# A minibinder for an Ideonella SIS domain

A threonine in a β-strand of the Ideonella SIS domain-containing protein offers both its backbone and its hydroxyl for hydrogen bonding. The starting design, an 86-residue minibinder, pairs its third strand with that strand and rests its first helix alongside. All structures and binding changes here are computed from predicted interfaces, not measured.

Target: MALLTEPLQFLVPAAHGLSVPVGGFLRAWQAQRVLFDELRGLQVALELTAQRLANCLGAGGKLLWCGQGASVATAQRLAAMLSGVLRPDGRPLAALALSGMGMDVLARQVQALGRPGDAIVMLSAGVAPGPLLEAARAAADGALLVVGLLGPAPEELAADCHLTLQLPEAPPERREEAELFLGHCLCGLIRDQLAGA

Starting binder: MKYEVREISDNTKELTIINDGEKLSDKEYMRKIIKMIYKAFPGPSFERKGNNLTVIYPKGKIVSIKIGPNPFEEIKIVYEKKKKRR

Here is the predicted structure of the unmutated complex.
């Protein structure tokens, strides 16, 4: 058990052993700043990913969005931004979030709905669970473009991906926030690519 | 397949992947190579186009790997860790 007791409630500027307790908000804020500074390293991979997803849409394919746990809601939001439900100020783009409970439900949805030339975005800010791994395998076998936003222990999911964006190390909730941020950026870049084509 | 990791310098590692004659499809070779990369070098991103694998490190450093059917030779991948502040 970690001891979290701070010795003092005020700071002495002369650098003697005085500290101010760091509360939950400030710890989260500081962790978020560190993580977001590191996200700049993903610019090239993010832009390449946006280009590939825009190409998929331009060729008549569709984008499937898939996640587990907290990333279920993220997938739904990102698909809704592209389809125009949340952001109706552009033409609707072919995007759909997959969801469901059970080991093989996502993989079955990929098999039923995915067609060669479509793309799927795997949102895995946490360790990828078996259902997500099976969906990625099914997508790769079905000739979909597989994109992964990867968290910890990424190797099994990554092995079925065509494009990956590796989230830096961070506390779980911070990684989920970064996943959403990158997803928002990705949706904007996709629309930019289609507008400039 | 086998792999070795070698320190080239303080911030640079080399991953050598050695094909030992194991008969695998191109897909299985690619899967194994990707897993070895992630075991040796935490944190890369990549793009795969067919048998080409482009590894994208933080700060935009790119490594491209081409994997043909049943390779009988070795593949070398050089990874430079995130640089420290000046």

Each trial alters the running best, initially the starting binder. Changes carry forward only where stated.

## The paired strand and neighboring helix

Trial 1 changes S to G at position 45, K to M at 49 and I to V at 56. Binder S45 hydrogen-bonds to the backbone of target T164 and Q166, K49 meets target R52, and I56 covers target V44 and A45. Computed binding drops sharply. No reliable pose emerges; glycine may loosen the strand.

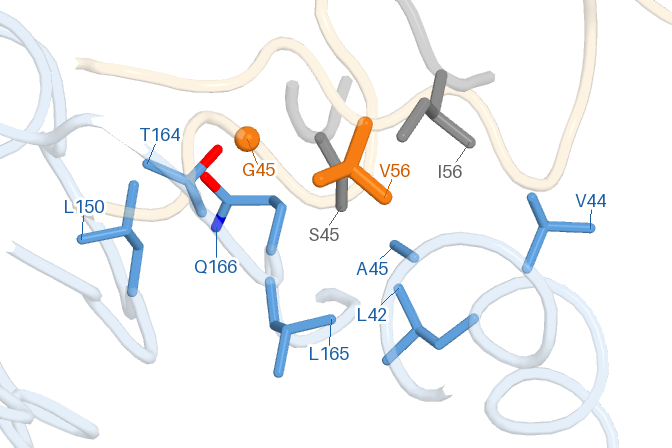
S to G at 45 and I to V at 56, overlaid on the earlier pose near target V44 and T164 (old side chains gray, new orange, target blue). These views use one predicted model apiece and draw its polar contacts as dashes; some don't hold up in repeat predictions, and the text doesn't count them.

Trial 2 changes S to N at position 45, E to Y at 47 and R to V at 48. Alongside S45's bonds, binder E47 forms a salt bridge with target R52, and R48 pairs backbones with target H162. The calculation strongly disfavors the set. Docking becomes uncertain, perhaps because tyrosine cannot keep the salt bridge.

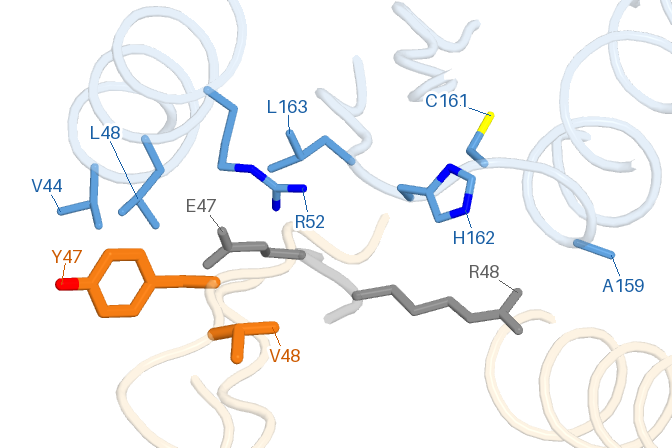
E to Y at 47 and R to V at 48, overlaid near target R52 and H162.

Trial 3 changes I to H at position 34, Y to D at 38 and E to D at 47, target R52's partner. Binder I34 touches target A158 and A159; Y38 lies against target L150, P154, E155 and A158 and hydrogen-bonds to T164. This is predicted to be very harmful. No placement is trustworthy; aspartate plausibly suits neither the nonpolar patch nor acidic E155.

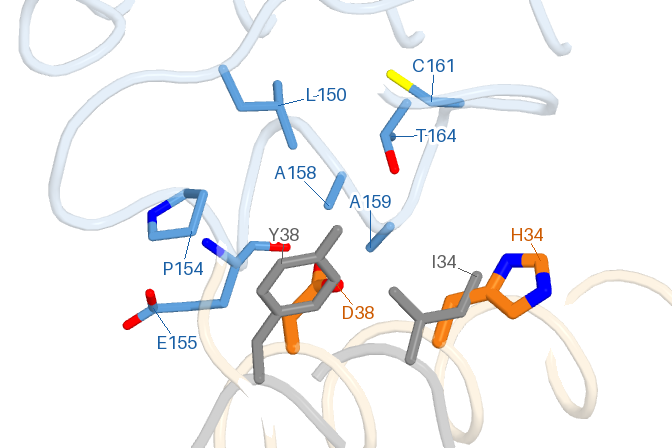
I to H at 34 and Y to D at 38, overlaid near target E155 and A158.

Trial 4 changes R to F at position 31, E to L at 47 and R to L at 48. The originals engage target D160, R52 and H162, respectively. Computed binding falls steeply. The complex is unresolved, possibly because the salt bridges to D160 and R52 cannot form.

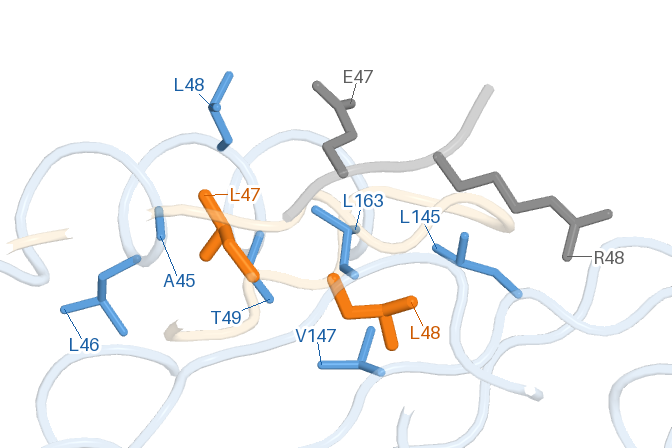
E to L at 47 and R to L at 48, overlaid with target L48 and L163.

Trial 5 changes I to M at position 34, beside target A158 and A159, and R to Y at 48, opposite target H162. The pair is heavily disfavored by the calculation. Without a dependable pose, the cause stays open.

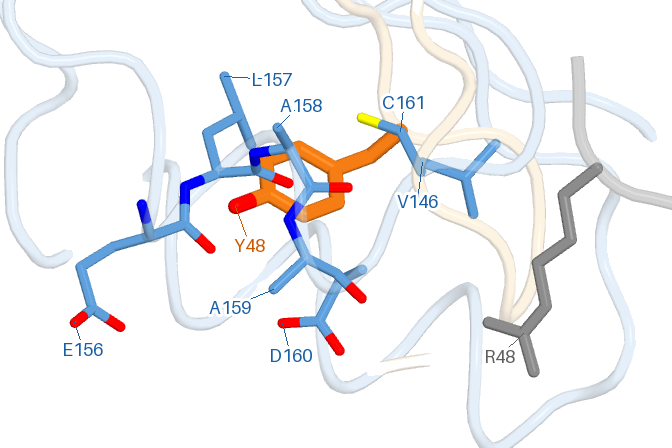
R to Y at 48, overlaid near target D160 and C161.

Trial 6 changes F to V at position 46, R to K at 48 and K to D at 49. Binder F46 nestles against target A158, C161, H162 and T164; the others touch target H162 and R52. Computed binding goes far down. No convincing arrangement appears; valine may underfill phenylalanine's space.

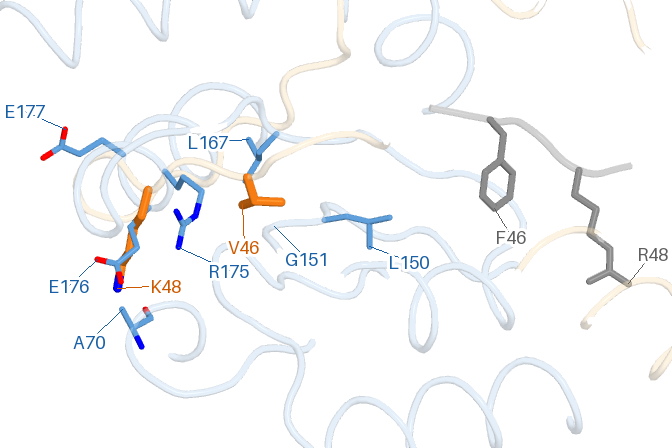
F to V at 46 and R to K at 48, overlaid with target L150 and L167.

## The loop and residues around target T164

Trial 7 changes G to N at position 43, P to V at 44 and F to H at 46. Both loop residues graze target Q166, while F46 fills the space beside target C161 and T164. Computed binding rises sharply, and this becomes the running best. Binder H46 preserves strand pairing and adds side-chain hydrogen bonds to target T164 and the C161 backbone. Binder K39 also reaches target E155, and R48 gains a bond to target H162. Loop contacts stay faint, so the polar ring is the likeliest contributor, though it is not isolated.

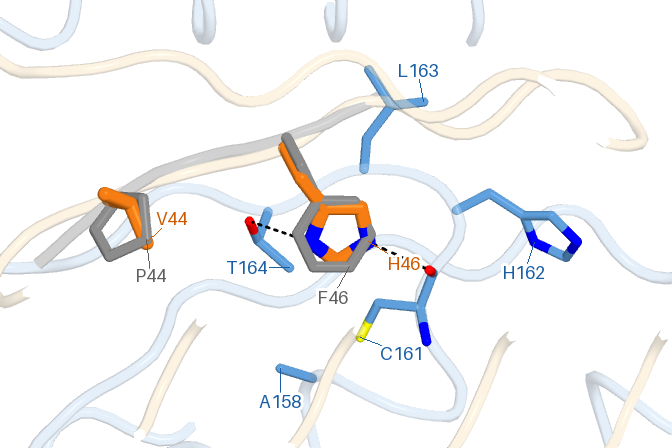
F to H at 46 and P to V at 44, with target C161 and T164.

Trial 8 changes Y to H at position 38, on the target's L150 patch, and P to A at 69, which lacks steady contact. The pair is predicted to be harmless, without gain. Binder H38 keeps target E155 and A158 but loses L150, P154 and T164, suggesting a smaller ring can suffice.

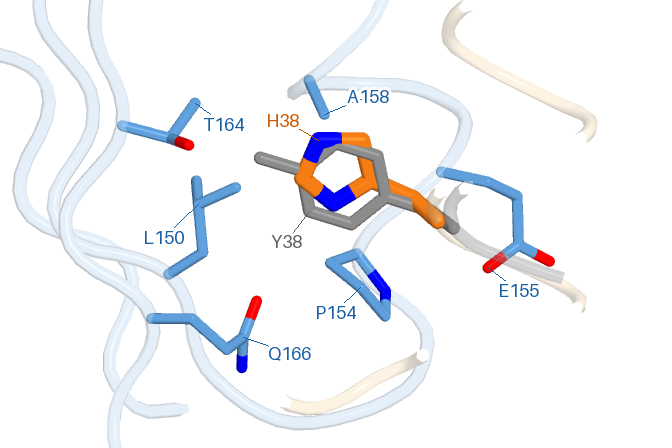
Y to H at 38, with target L150, E155 and A158.

Trial 9 changes I to S at position 34, E to G at 47 and K to W at 49. The isoleucine contacts target A158 and A159; the others meet target R52. The calculation strongly disfavors them. No credible pose remains, perhaps reflecting lost nonpolar packing and charge pairing.

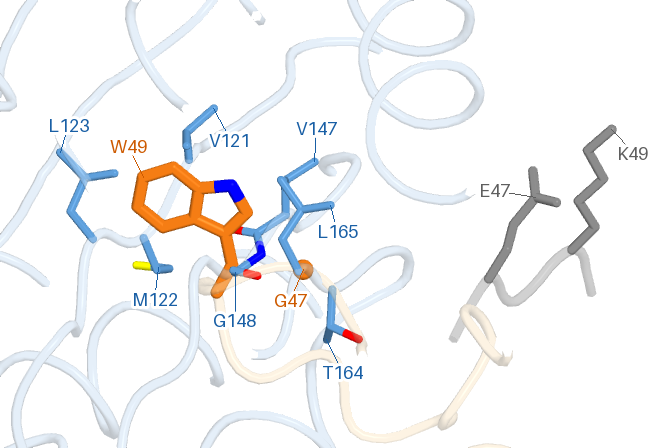
E to G at 47 and K to W at 49, overlaid with target T164 and L165.

Trial 10 changes I to M at position 34, on the same alanines, and H to V at 46, which bonds to target C161 and T164. Computed binding goes down. Binder M34 loses target A159, and V46 keeps only backbone bonds, suggesting that strand pairing benefits from side-chain support.

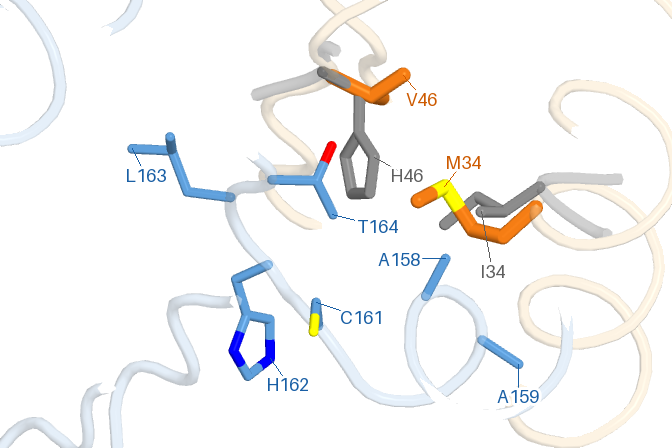
I to M at 34 and H to V at 46, with target A158 and T164.

## Around target H162 and R52

Trial 11 changes I to T at position 37, without steady contact, and R to V at 48, whose side chain and backbone both bond to target H162. Computed binding holds level. Binder V48 retains backbone pairing and packing, so arginine's side-chain bond appears dispensable.

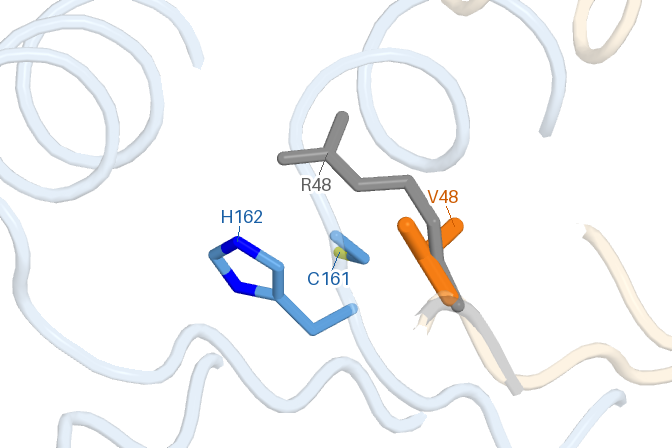
R to V at 48, with target C161 and H162.

Trial 12 changes R to K at position 6, Y to S at 29 and K to D at 49. Only K49 steadily touches the target, at R52. The set is predicted to be helpful and carries forward. Binder D49 merely brushes R52, forming no salt bridge. Relief of like-charge repulsion is plausible, though the other changes may contribute.

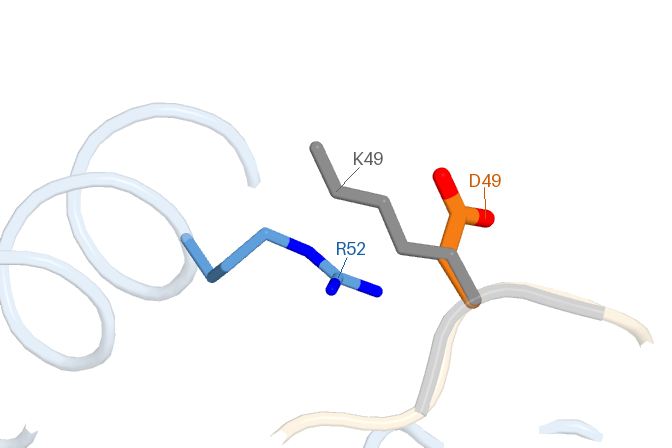
K to D at 49, with target R52.

Trial 13 changes V to P at position 44, S to N at 45 and R to I at 48. Binder V44 skims target Q166, S45 bonds to Q166's backbone, and R48 holds target H162. Computed binding barely moves. Binder N45 adds bonds to target T164 and L165, and I48's backbone reaches target R52. Losses may offset these gains, including binder H46's side-chain bond to T164.

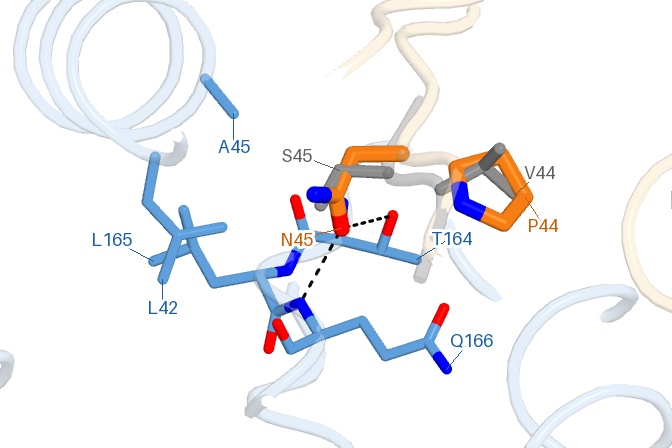
V to P at 44 and S to N at 45, with target T164, L165 and Q166.

Trial 14 changes R to V at position 48, against target H162, and Y to F at 57, which has no stable contact. The calculation favors the pair, and both join the running best. Binder V48 keeps the backbone pairing, and F57 grazes target G41. Valine suits strands, but it brings no predicted gain in trial 11's combination, and the contacts do not explain the difference.

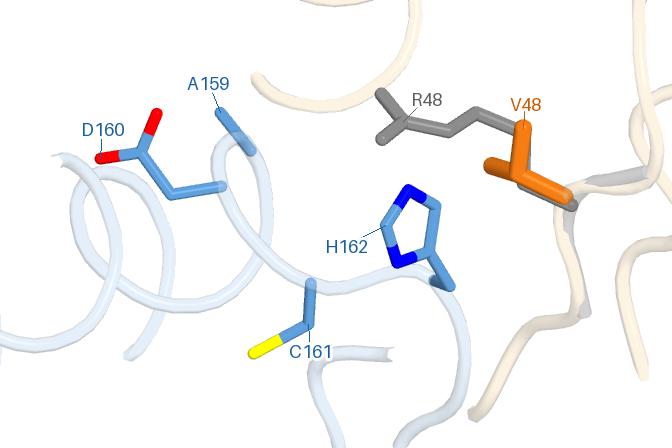
R to V at 48, with target D160, C161 and H162.

## The helix face and interface rim

Trial 15 changes K to Q at position 39, F to Y at 57 and K to S at 59. Binder K39 rests on target E155; the others skim target G41. The changes are predicted to be harmless but are not kept. Binder Q39 and Y57 preserve their contacts while S59 loses its own, suggesting neither positive charge is essential.

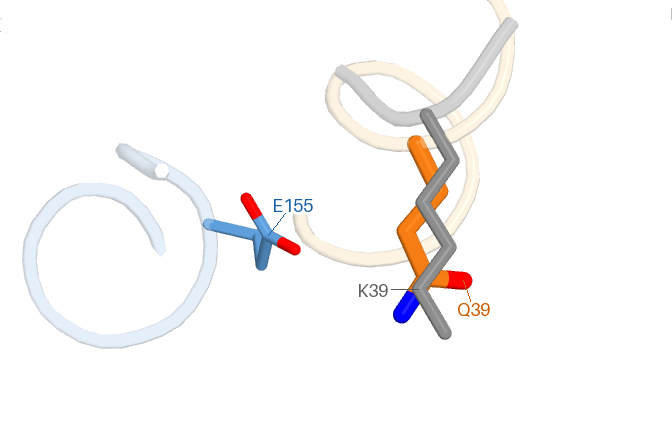
K to Q at 39, with target E155.

Trial 16 changes N to G at position 43, H to L at 46 and G to K at 50. Binder N43 lightly touches target Q166 through E169, H46 bonds to target C161 and T164, and G50 has no steady partner. Computed binding plunges. Binder L46 retains only backbone bonds, G43 grazes only Q166, and Y38 and K39 lose target E155. As in trial 10, losing the ring probably matters.

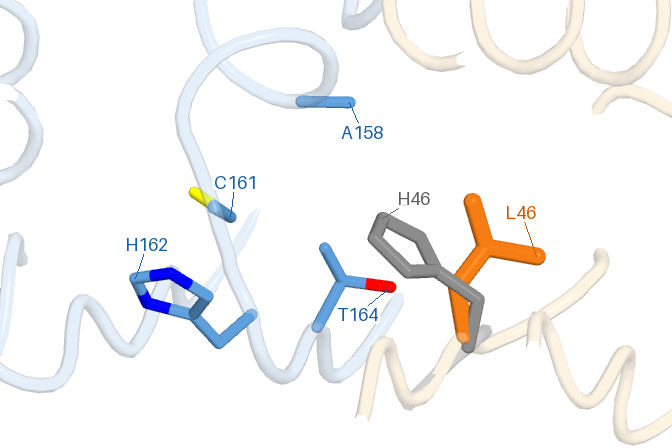
H to L at 46, with target A158, C161 and T164.

Trial 17 changes I to L at position 34, K to R at 35 and V to H at 48. Binder I34 touches target A158 and A159, K35 forms a salt bridge with target E156, and V48 pairs with target H162. Computed binding is essentially unchanged. Binder L34 keeps A159, R35 keeps the bridge, and H48 adds a bond to target C161's backbone, perhaps balanced by lost packing elsewhere.

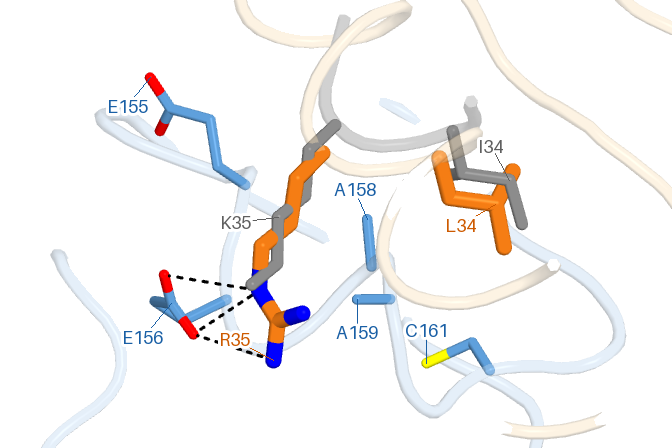
I to L at 34 and K to R at 35, with target E156 and A159.

## The whole interface

The overall best comes from trial 14 and is predicted to bind far better than the start. It carries binder K6, S29, N43, V44, H46, V48, D49 and F57.

Final binder: MKYEVKEISDNTKELTIINDGEKLSDKESMRKIIKMIYKAFPNVSHEVDGNNLTVIFPKGKIVSIKIGPNPFEEIKIVYEKKKKRR

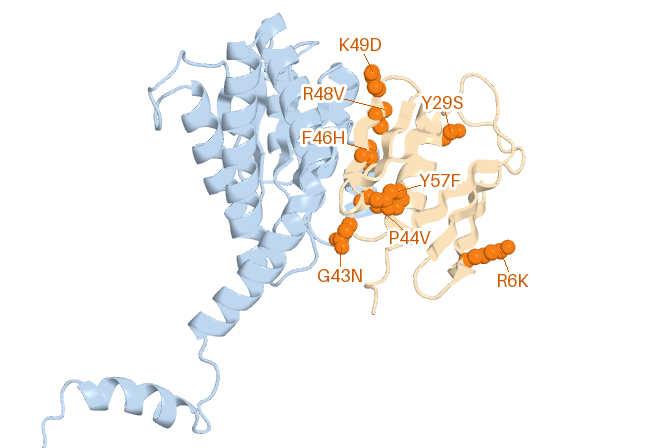
The final complex, with the target pale blue, the binder pale orange and changed side chains as orange spheres.

The predictions favor a binder strand that pairs with target H162 and T164 through positions 48 and 46. Histidine at 46 supplies both ring packing and hydrogen bonds, whereas 48 accepts valine, arginine, isoleucine or histidine. Favored designs keep a small polar residue at 45 and glutamate at 47 facing target R52, with aspartate possibly preferable to lysine at 49.

On the binder helix, they favor isoleucine or leucine at 34, a ring at 38, and positive side chains at 31 and 35 facing target D160 and E156. They argue against valine or leucine at 46, glycine in the paired strand, polar residues at 34, aspartate at 38 and replacing E47, although each warning rests on changes made in combination.